# Antibody mutations at the surface of a fungal DRBM domain

The target was a DRBM domain-containing protein from Fistulina hepatica ATCC 64428, possibly a single domain of it: MNNQHIDGSVRLNNYLQAKNRLNALNYEQYMEGPRNAPTWTVRVKIDGVVLGSASGRQIHIARDLAANQALETLIQAWGY

The starting binder was an antibody Fv: VH: QVQLQQSGAEVKKPGESLKISCEASGYTSTKLFIGWVRQMPGKGLEWMGIILIDESATRYSPPFQGQVTITADRSITTAYLEWSSLKASDTAMYYCARLDDDDDDDYKEPWGQGTLVTVSS VL: DIQMTQSPDSLAVSLGERATINCESSQTLLSDDSGDNWLAWYQQKPGQPPKLLISWASKRASGVPDRFSGSGSGTSFTLTISSLQAEDVAVYYCQQYYTYLYTFGQGTRLEIK

Backbone model:
Amino acid sequence: MNNQHIDGSVRLNNYLQAKNRLNALNYEQYMEGPRNAPTWTVRVKIDGVVLGSASGRQIHIARDLAANQALETLIQAWGY
Amino acid sequence: QVQLQQSGAEVKKPGESLKISCEASGYTSTKLFIGWVRQMPGKGLEWMGIILIDESATRYSPPFQGQVTITADRSITTAYLEWSSLKASDTAMYYCARLDDDDDDDYKEPWGQGTLVTVSS
Amino acid sequence: DIQMTQSPDSLAVSLGERATINCESSQTLLSDDSGDNWLAWYQQKPGQPPKLLISWASKRASGVPDRFSGSGSGTSFTLTISSLQAEDVAVYYCQQYYTYLYTFGQGTRLEIK
Repeated sequence: MNNQHIDGSVRLNNYLQAKNRLNALNYEQYMEGPRNAPTWTVRVKIDGVVLGSASGRQIHIARDLAANQALETLIQAWGY
Repeated sequence: QVQLQQSGAEVKKPGESLKISCEASGYTSTKLFIGWVRQMPGKGLEWMGIILIDESATRYSPPFQGQVTITADRSITTAYLEWSSLKASDTAMYYCARLDDDDDDDYKEPWGQGTLVTVSS
Repeated sequence: DIQMTQSPDSLAVSLGERATINCESSQTLLSDDSGDNWLAWYQQKPGQPPKLLISWASKRASGVPDRFSGSGSGTSFTLTISSLQAEDVAVYYCQQYYTYLYTFGQGTRLEIK
């Protein structure tokens, strides 16, 4: 069984590619907090609008979670 | 040893865009933080923001958030500072700097030479 | 964010005498992990980029003369020039790098008396 949170960025890319909207996708990455215990934040933008955002101790996990949030929003708006 | 080479001085008019660069050479670690520092004529040093080159992860100081864009090209180990629409108040010296070093080797030239940006009508 | 306050704003010291510059941070710069203080001192002469003098509150950068030393911990730090020389006329900045939101002190101008 595929874990959607682990594969979120791939699933978002595939969805947008199927909709011919991949060029609307932009990721923003930030780091914050003390440098010995950083927090990473990833925001997923579609046409400049933030549709997913997640933070965590590992940037890759935050990226997949943010992408999955954006994908869920897009599916509700644009369909499968 | 690491060296930072900045792009040359710029004379611009208000409303024009600008992108200046800071190229790191001699870098052997994957954790390269490049920061941009503004120094207005006769004033002190102000951190504008930093970028981790390999991840393009950023942190902006609040006055600069939304006012400039910091980007990177990891393939040539270069950071950029970009304005979409310059103002006369952007006239300043701009430095790039590296503070982090994973090695115990000496920092010999941790700052770029500076890029003077002049914005006037 | 972490505010850095230097004192004094300017200082005049006779050649060969001791110069002392203080820096206070609004939050601790001492890492509980490593015991390191995430503070640097910079020197800037007119028309030149800043030059790193001290990192980690007390580690002298390569090529920096022995007369420069840094001390302090937590929220209070000091840069000391033990015997001032003419080439030491400059503006000095402390800077914290404890968080990714780096900040400078306002600077201290050092002149020969």

The target site comprised strand residues Gln29 to Glu32 and Trp40, a loop bearing Gly33 to Asn36 and Pro38, and helical residues Ile59 and Arg63. Initially, the second heavy-chain binding loop (CDR-H2) met the strands and helix, while CDR-L1 and CDR-L3 met the target loop. Antibody residues are labelled heavy or light and numbered sequentially along each chain. All structures and binding changes were computed, and none was measured.

## Round 1. Heavy Phe33Ile and light Tyr97Phe

Together, heavy Phe33Ile and light Tyr97Phe were predicted to destabilize the complex. In CDR-H1, heavy Phe33 had rested against target Met31, whereas light Tyr97 in CDR-L3 only grazed target Arg35. The variant could not be placed reliably, but isoleucine may have covered the methionine less well than an aromatic ring.

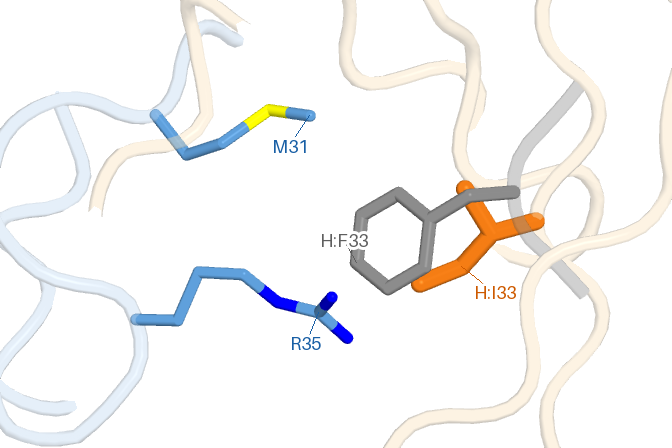
Heavy Phe33Ile near target Met31 and Arg35, with the old side chain gray, the new one orange and target residues blue. Throughout, dashed lines are the polar contacts of just the one model drawn; only those that persist from model to model count as bonds in the text.

## Round 2. Light Trp38Leu and Tyr100Ile

With light Trp38Leu and Tyr100Ile, predicted binding was much weaker. Light Trp38 in CDR-L1 had lain against target Arg35, and light Tyr100 in CDR-L3 against target Met31, Glu32, Arg35 and Pro38. No dependable pose emerged, perhaps because smaller aliphatic groups could not replace these broad rings.

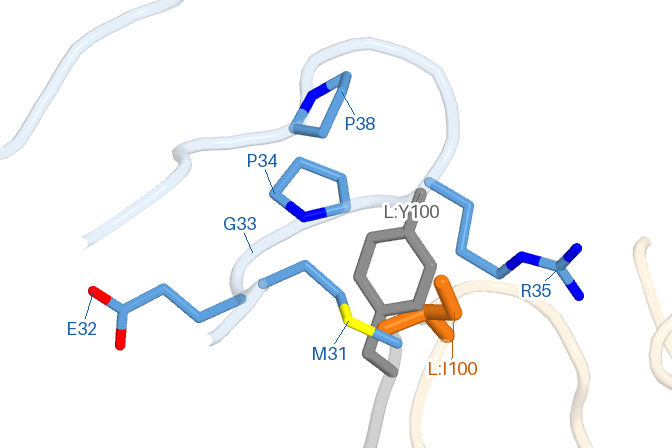
Light Tyr100Ile, laid onto the earlier pose, beside target Met31 to Arg35 and Pro38.

## Round 3. Heavy Arg59Ser

Heavy Arg59Ser was predicted to stabilize the complex and entered the parent sequence, the best design so far. This CDR-H2 arginine had formed a salt bridge with target Glu32. Serine instead lay against target Met31 and hydrogen-bonded to its backbone, suggesting that a close fit by a small residue outweighed the charge pair.

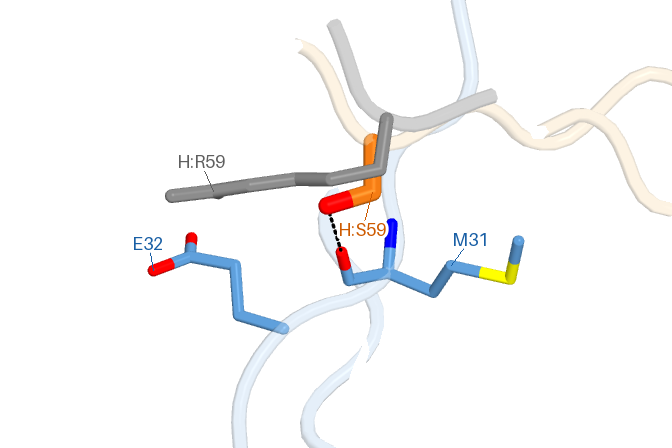
Heavy Arg59Ser beside target Met31 and Glu32.

## Round 4. Heavy Asp101Thr and light Tyr97Leu

The calculation strongly disfavored heavy Asp101Thr with light Tyr97Leu. In CDR-H3, neutral threonine gave up the aspartate's salt bridge to target Arg35, while light position 97 stayed peripheral. The pose moved, and light Tyr100 lost its backbone hydrogen bond to target Gly33 and its packing against Pro38. The missing charge was a plausible cause, though it was not tested alone.

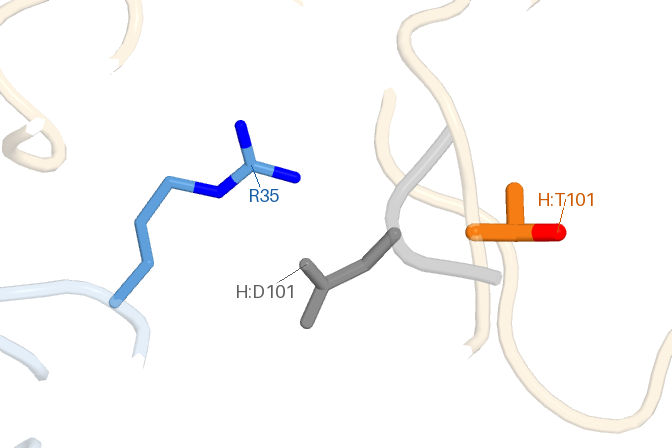
Heavy Asp101Thr near target Arg35.

## Round 5. Heavy Ala57Asn and light Tyr102Met

The variant carrying heavy Ala57Asn and light Tyr102Met was predicted to bind far more weakly. Heavy Ala57 in CDR-H2 had nestled against target Gln29 and Trp40, and light Tyr102 in CDR-L3 had both packed against and hydrogen-bonded to target Arg35. The new geometry was uncertain, but asparagine may have crowded the first site, and methionine is a poor hydrogen-bond partner for the second.

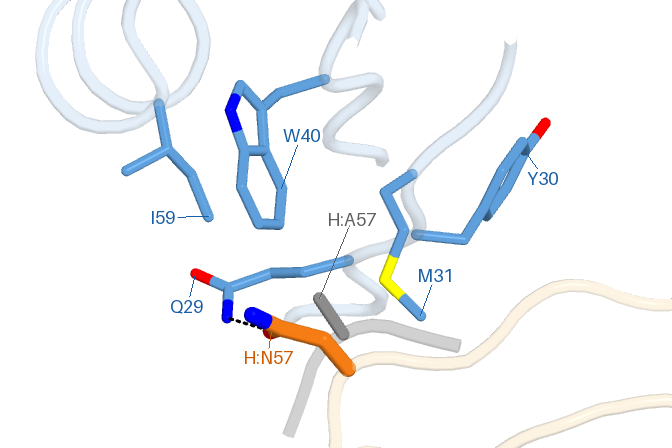
Heavy Ala57Asn among target Gln29, Tyr30, Met31, Trp40 and Ile59.

## Round 6. Heavy Thr58Ile and light Ser31Asp

Heavy Thr58Ile with light Ser31Asp was favored by the calculation, and both were carried forward. Heavy position 58 in CDR-H2 kept its backbone pairing with target Gln29 and Met31, and light position 31 in CDR-L1 kept its hydrogen bond to target Asn36. These unchanged contacts did not explain the gain, although isoleucine suits an extended backbone and aspartate is a strong hydrogen-bond acceptor.

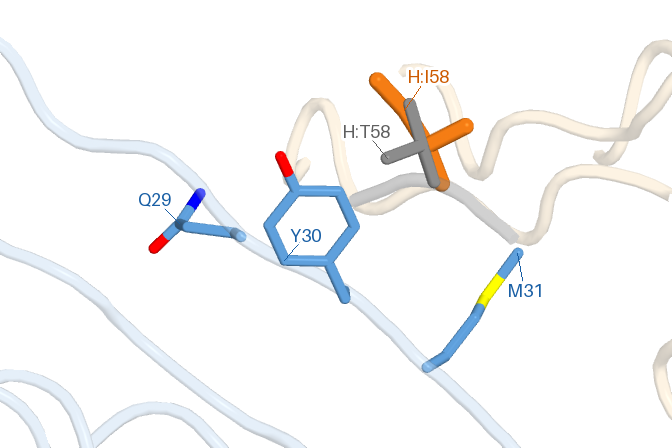
Heavy Thr58Ile alongside target Gln29, Tyr30 and Met31.

## Round 7. Light Tyr100Phe and Tyr102His

Light Tyr100Phe and Tyr102His were together predicted to destabilize the complex greatly. Both tyrosines had engaged target Arg35, and light Tyr100 had also bonded to the backbone of target Gly33. The mutations preserved aromatic rings but removed the hydroxyls. Without a trustworthy pose, neither could be assigned the loss.

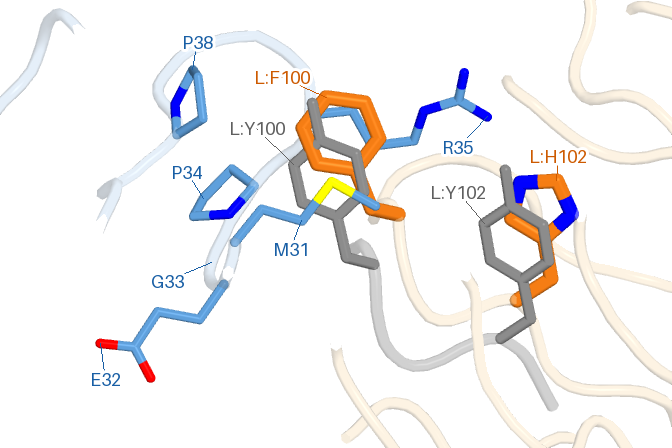
Light Tyr100Phe and Tyr102His, laid onto the earlier pose, beside target Met31 to Arg35 and Pro38.

## Round 8. Light Thr99Pro and Tyr102Phe

Light Thr99Pro with Tyr102Phe gave much weaker predicted binding. Light Thr99 in CDR-L3 had rested on target Gly33 and Pro34. The model found no convincing arrangement, but proline may have distorted the antibody loop, and phenylalanine lacks a polar group for hydrogen bonding to target Arg35.

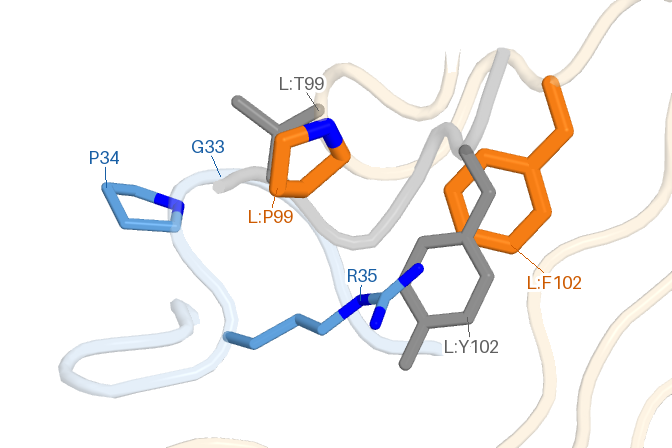
Light Thr99Pro and Tyr102Phe near target Gly33, Pro34 and Arg35.

## Round 9. Heavy Ile51Thr and Ser56Gly

The calculation disfavored heavy Ile51Thr combined with Ser56Gly. Before and after, these CDR-H2 positions only brushed target Met31 and Gln29, respectively, and light Tyr98 even gained packing against target Pro34. The contacts left the decline unexplained; a less hydrophobic residue and a flexible glycine may have loosened CDR-H2.

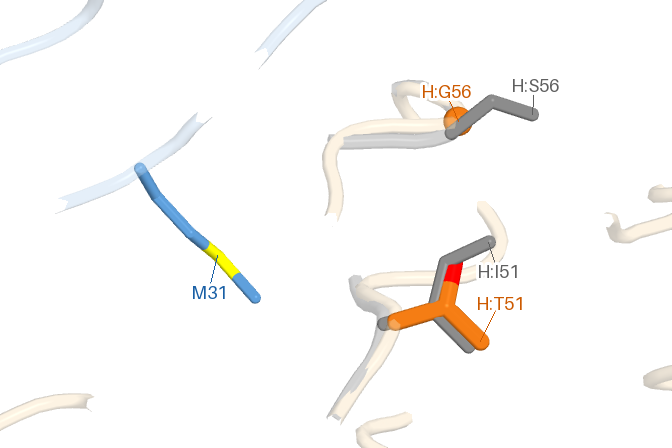
Heavy Ile51Thr and Ser56Gly near target Met31.

## Round 10. Heavy Ile58Thr and light Tyr100Phe

With heavy Ile58Thr and light Tyr100Phe, the antibody was predicted to bind far more weakly. Both positions had made backbone hydrogen bonds, the former to the target strand and the latter to its loop. Either new residue could in principle retain them, and with the pose unresolved, the cause remained unclear.

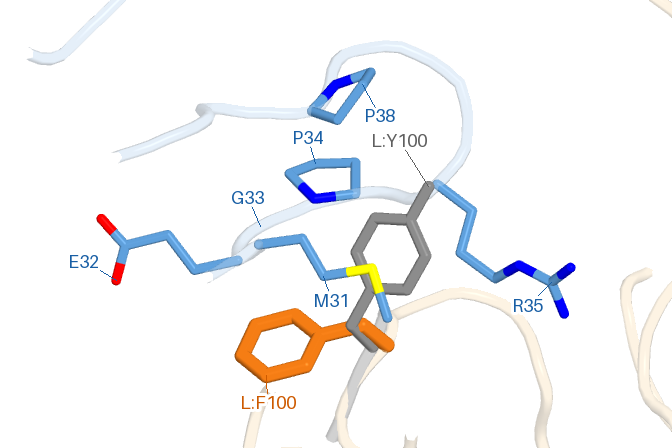
Light Tyr100Phe, laid onto the earlier pose, beside target Met31 to Arg35 and Pro38.

## Round 11. Heavy Leu99Phe

Heavy Leu99Phe left predicted binding essentially unchanged and was not retained. Both hydrophobic residues at this CDR-H3 position made only glancing contact with target Arg35, so the larger ring apparently added little.

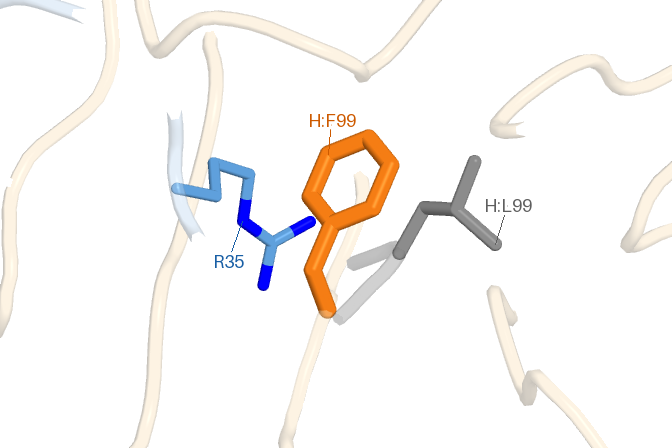
Heavy Leu99Phe near target Arg35.

## Round 12. Light Tyr97Phe

Light Tyr97Phe alone was about neutral in the calculation, and the parent sequence stood. With or without its hydroxyl, the ring scarcely reached target Arg35. This pointed to heavy Phe33Ile as the likelier liability in round 1, although the parent sequence had since changed.

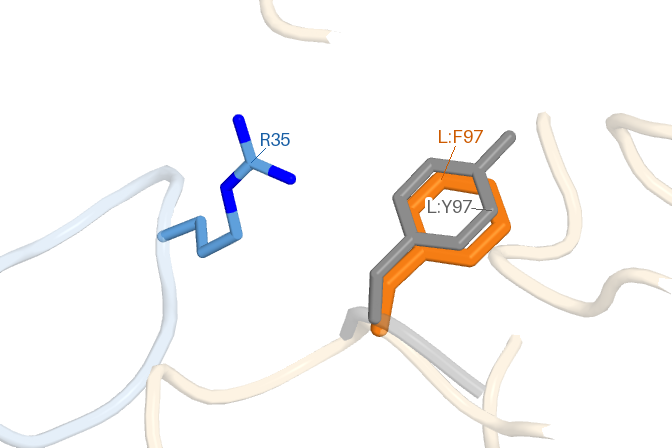
Light Tyr97Phe near target Arg35.

## Round 13. Light Tyr97Asp and Tyr100Phe

Light Tyr97Asp with Tyr100Phe made little difference to predicted binding, and neither was kept. The aspartate gained a salt bridge to target Arg35, while phenylalanine preserved the tyrosine's packing and backbone bond. The hydroxyl at light position 100 was thus dispensable here, possibly because the new charge pair offset a cost suggested by rounds 7 and 10.

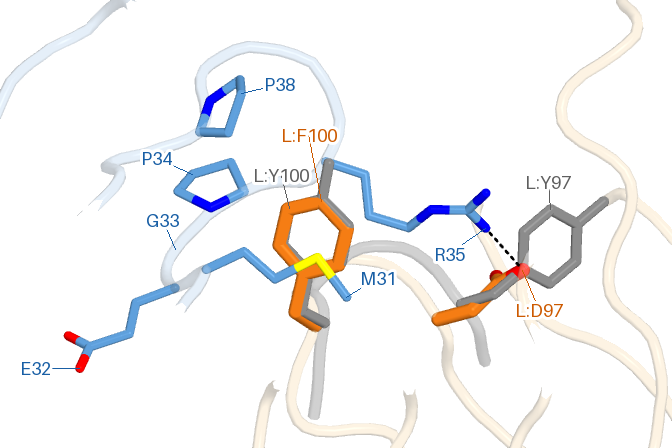
Light Tyr100Phe and Tyr97Asp beside target Met31 to Arg35 and Pro38.

## Round 14. Heavy Ser59Arg and Asp100Ser

Predicted binding was weaker with heavy Ser59Arg and Asp100Ser. The restored arginine lay against target Met31 and Glu32 without regaining its salt bridge, and the neighboring framework residue, heavy Tyr60, lost contact with target Tyr30. In CDR-H3, heavy position 100, previously without a stable partner, gained a backbone hydrogen bond to target Arg35. Consistent with round 3, the bulky arginine may have disturbed packing along the strand.

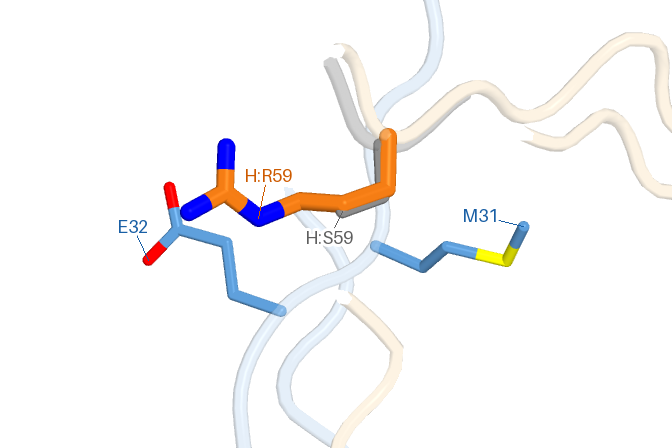
Heavy Ser59Arg beside target Met31 and Glu32.

## Round 15. Heavy Leu99Phe and light Tyr102His

The antibody with heavy Leu99Phe and light Tyr102His was predicted to bind more tightly and became the parent sequence. Heavy Phe99 now hydrogen-bonded through its backbone to target Arg35. The smaller histidine gave up the tyrosine's packing against that arginine but kept a hydrogen bond, and light Tyr98 gained contact with target Pro34. Since heavy Leu99Phe alone had been neutral and histidine had fared poorly alongside light Phe100, the benefit probably depended on the surrounding residues.

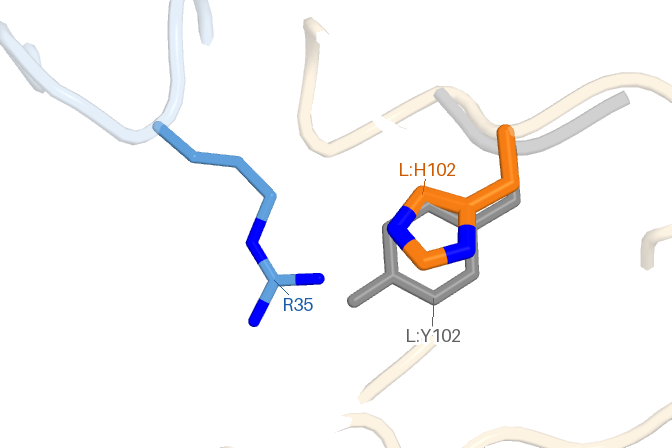
Light Tyr102His beside target Arg35.

## Round 16. Heavy Asp101Thr and light Tyr98Pro

Heavy Asp101Thr with light Tyr98Pro was strongly disfavored by the calculation. Light Tyr98 in CDR-L3 had packed against target Pro34 and paired with the backbone of Arg35, which heavy Asp101 by then only skimmed. Neither replacement held a steady contact, the antibody shifted, and light Tyr100 lost its bond to target Gly33. Proline's constrained backbone may have disrupted the pairing between the loops.

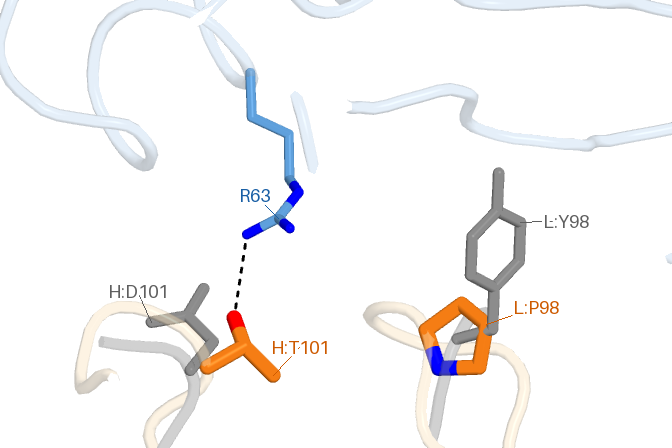
Light Tyr98Pro and heavy Asp101Thr, with the old binder laid onto the new pose and target Arg63 drawn.

## The final design and the target's preferences

The best design came from round 15 and carried heavy Thr58Ile, Arg59Ser and Leu99Phe with light Ser31Asp and Tyr102His. Its interface was modelled with confidence, and its predicted binding was much stronger than at the start.

Its sequence was: VH: QVQLQQSGAEVKKPGESLKISCEASGYTSTKLFIGWVRQMPGKGLEWMGIILIDESAISYSPPFQGQVTITADRSITTAYLEWSSLKASDTAMYYCARFDDDDDDDYKEPWGQGTLVTVSS VL: DIQMTQSPDSLAVSLGERATINCESSQTLLDDDSGDNWLAWYQQKPGQPPKLLISWASKRASGVPDRFSGSGSGTSFTLTISSLQAEDVAVYYCQQYYTYLHTFGQGTRLEIK

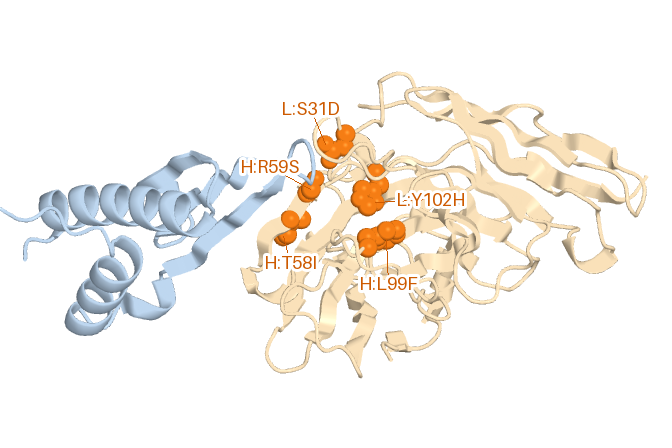
The final complex, with the target pale blue, the binder pale orange and side chains that differ from the start as orange spheres.

Along the target strands, the predictions favored backbone pairing through heavy Ile58, a small serine at heavy position 59, and hydrophobic cover for target Met31 and Trp40 from heavy Phe33, Ile50, Leu52 and Ala57. Heavy Glu55, never varied, supplied a negative charge for target Arg63.

At the target loop, they favored backbone bonds from light Tyr98 and Tyr100, aromatic rings at light positions 38 and 100, and a hydrogen-bonding partner for target Asn36 at light position 31. Target Arg35 was best served by a polar ring at light position 102, ideally histidine paired with heavy Phe99.

The calculation argued against arginine at heavy position 59. It also disfavored variants that put proline into CDR-L3, replaced contacting aromatics with aliphatic residues, enlarged heavy Ala57 or removed heavy Asp101, although these changes were tested only alongside other mutations.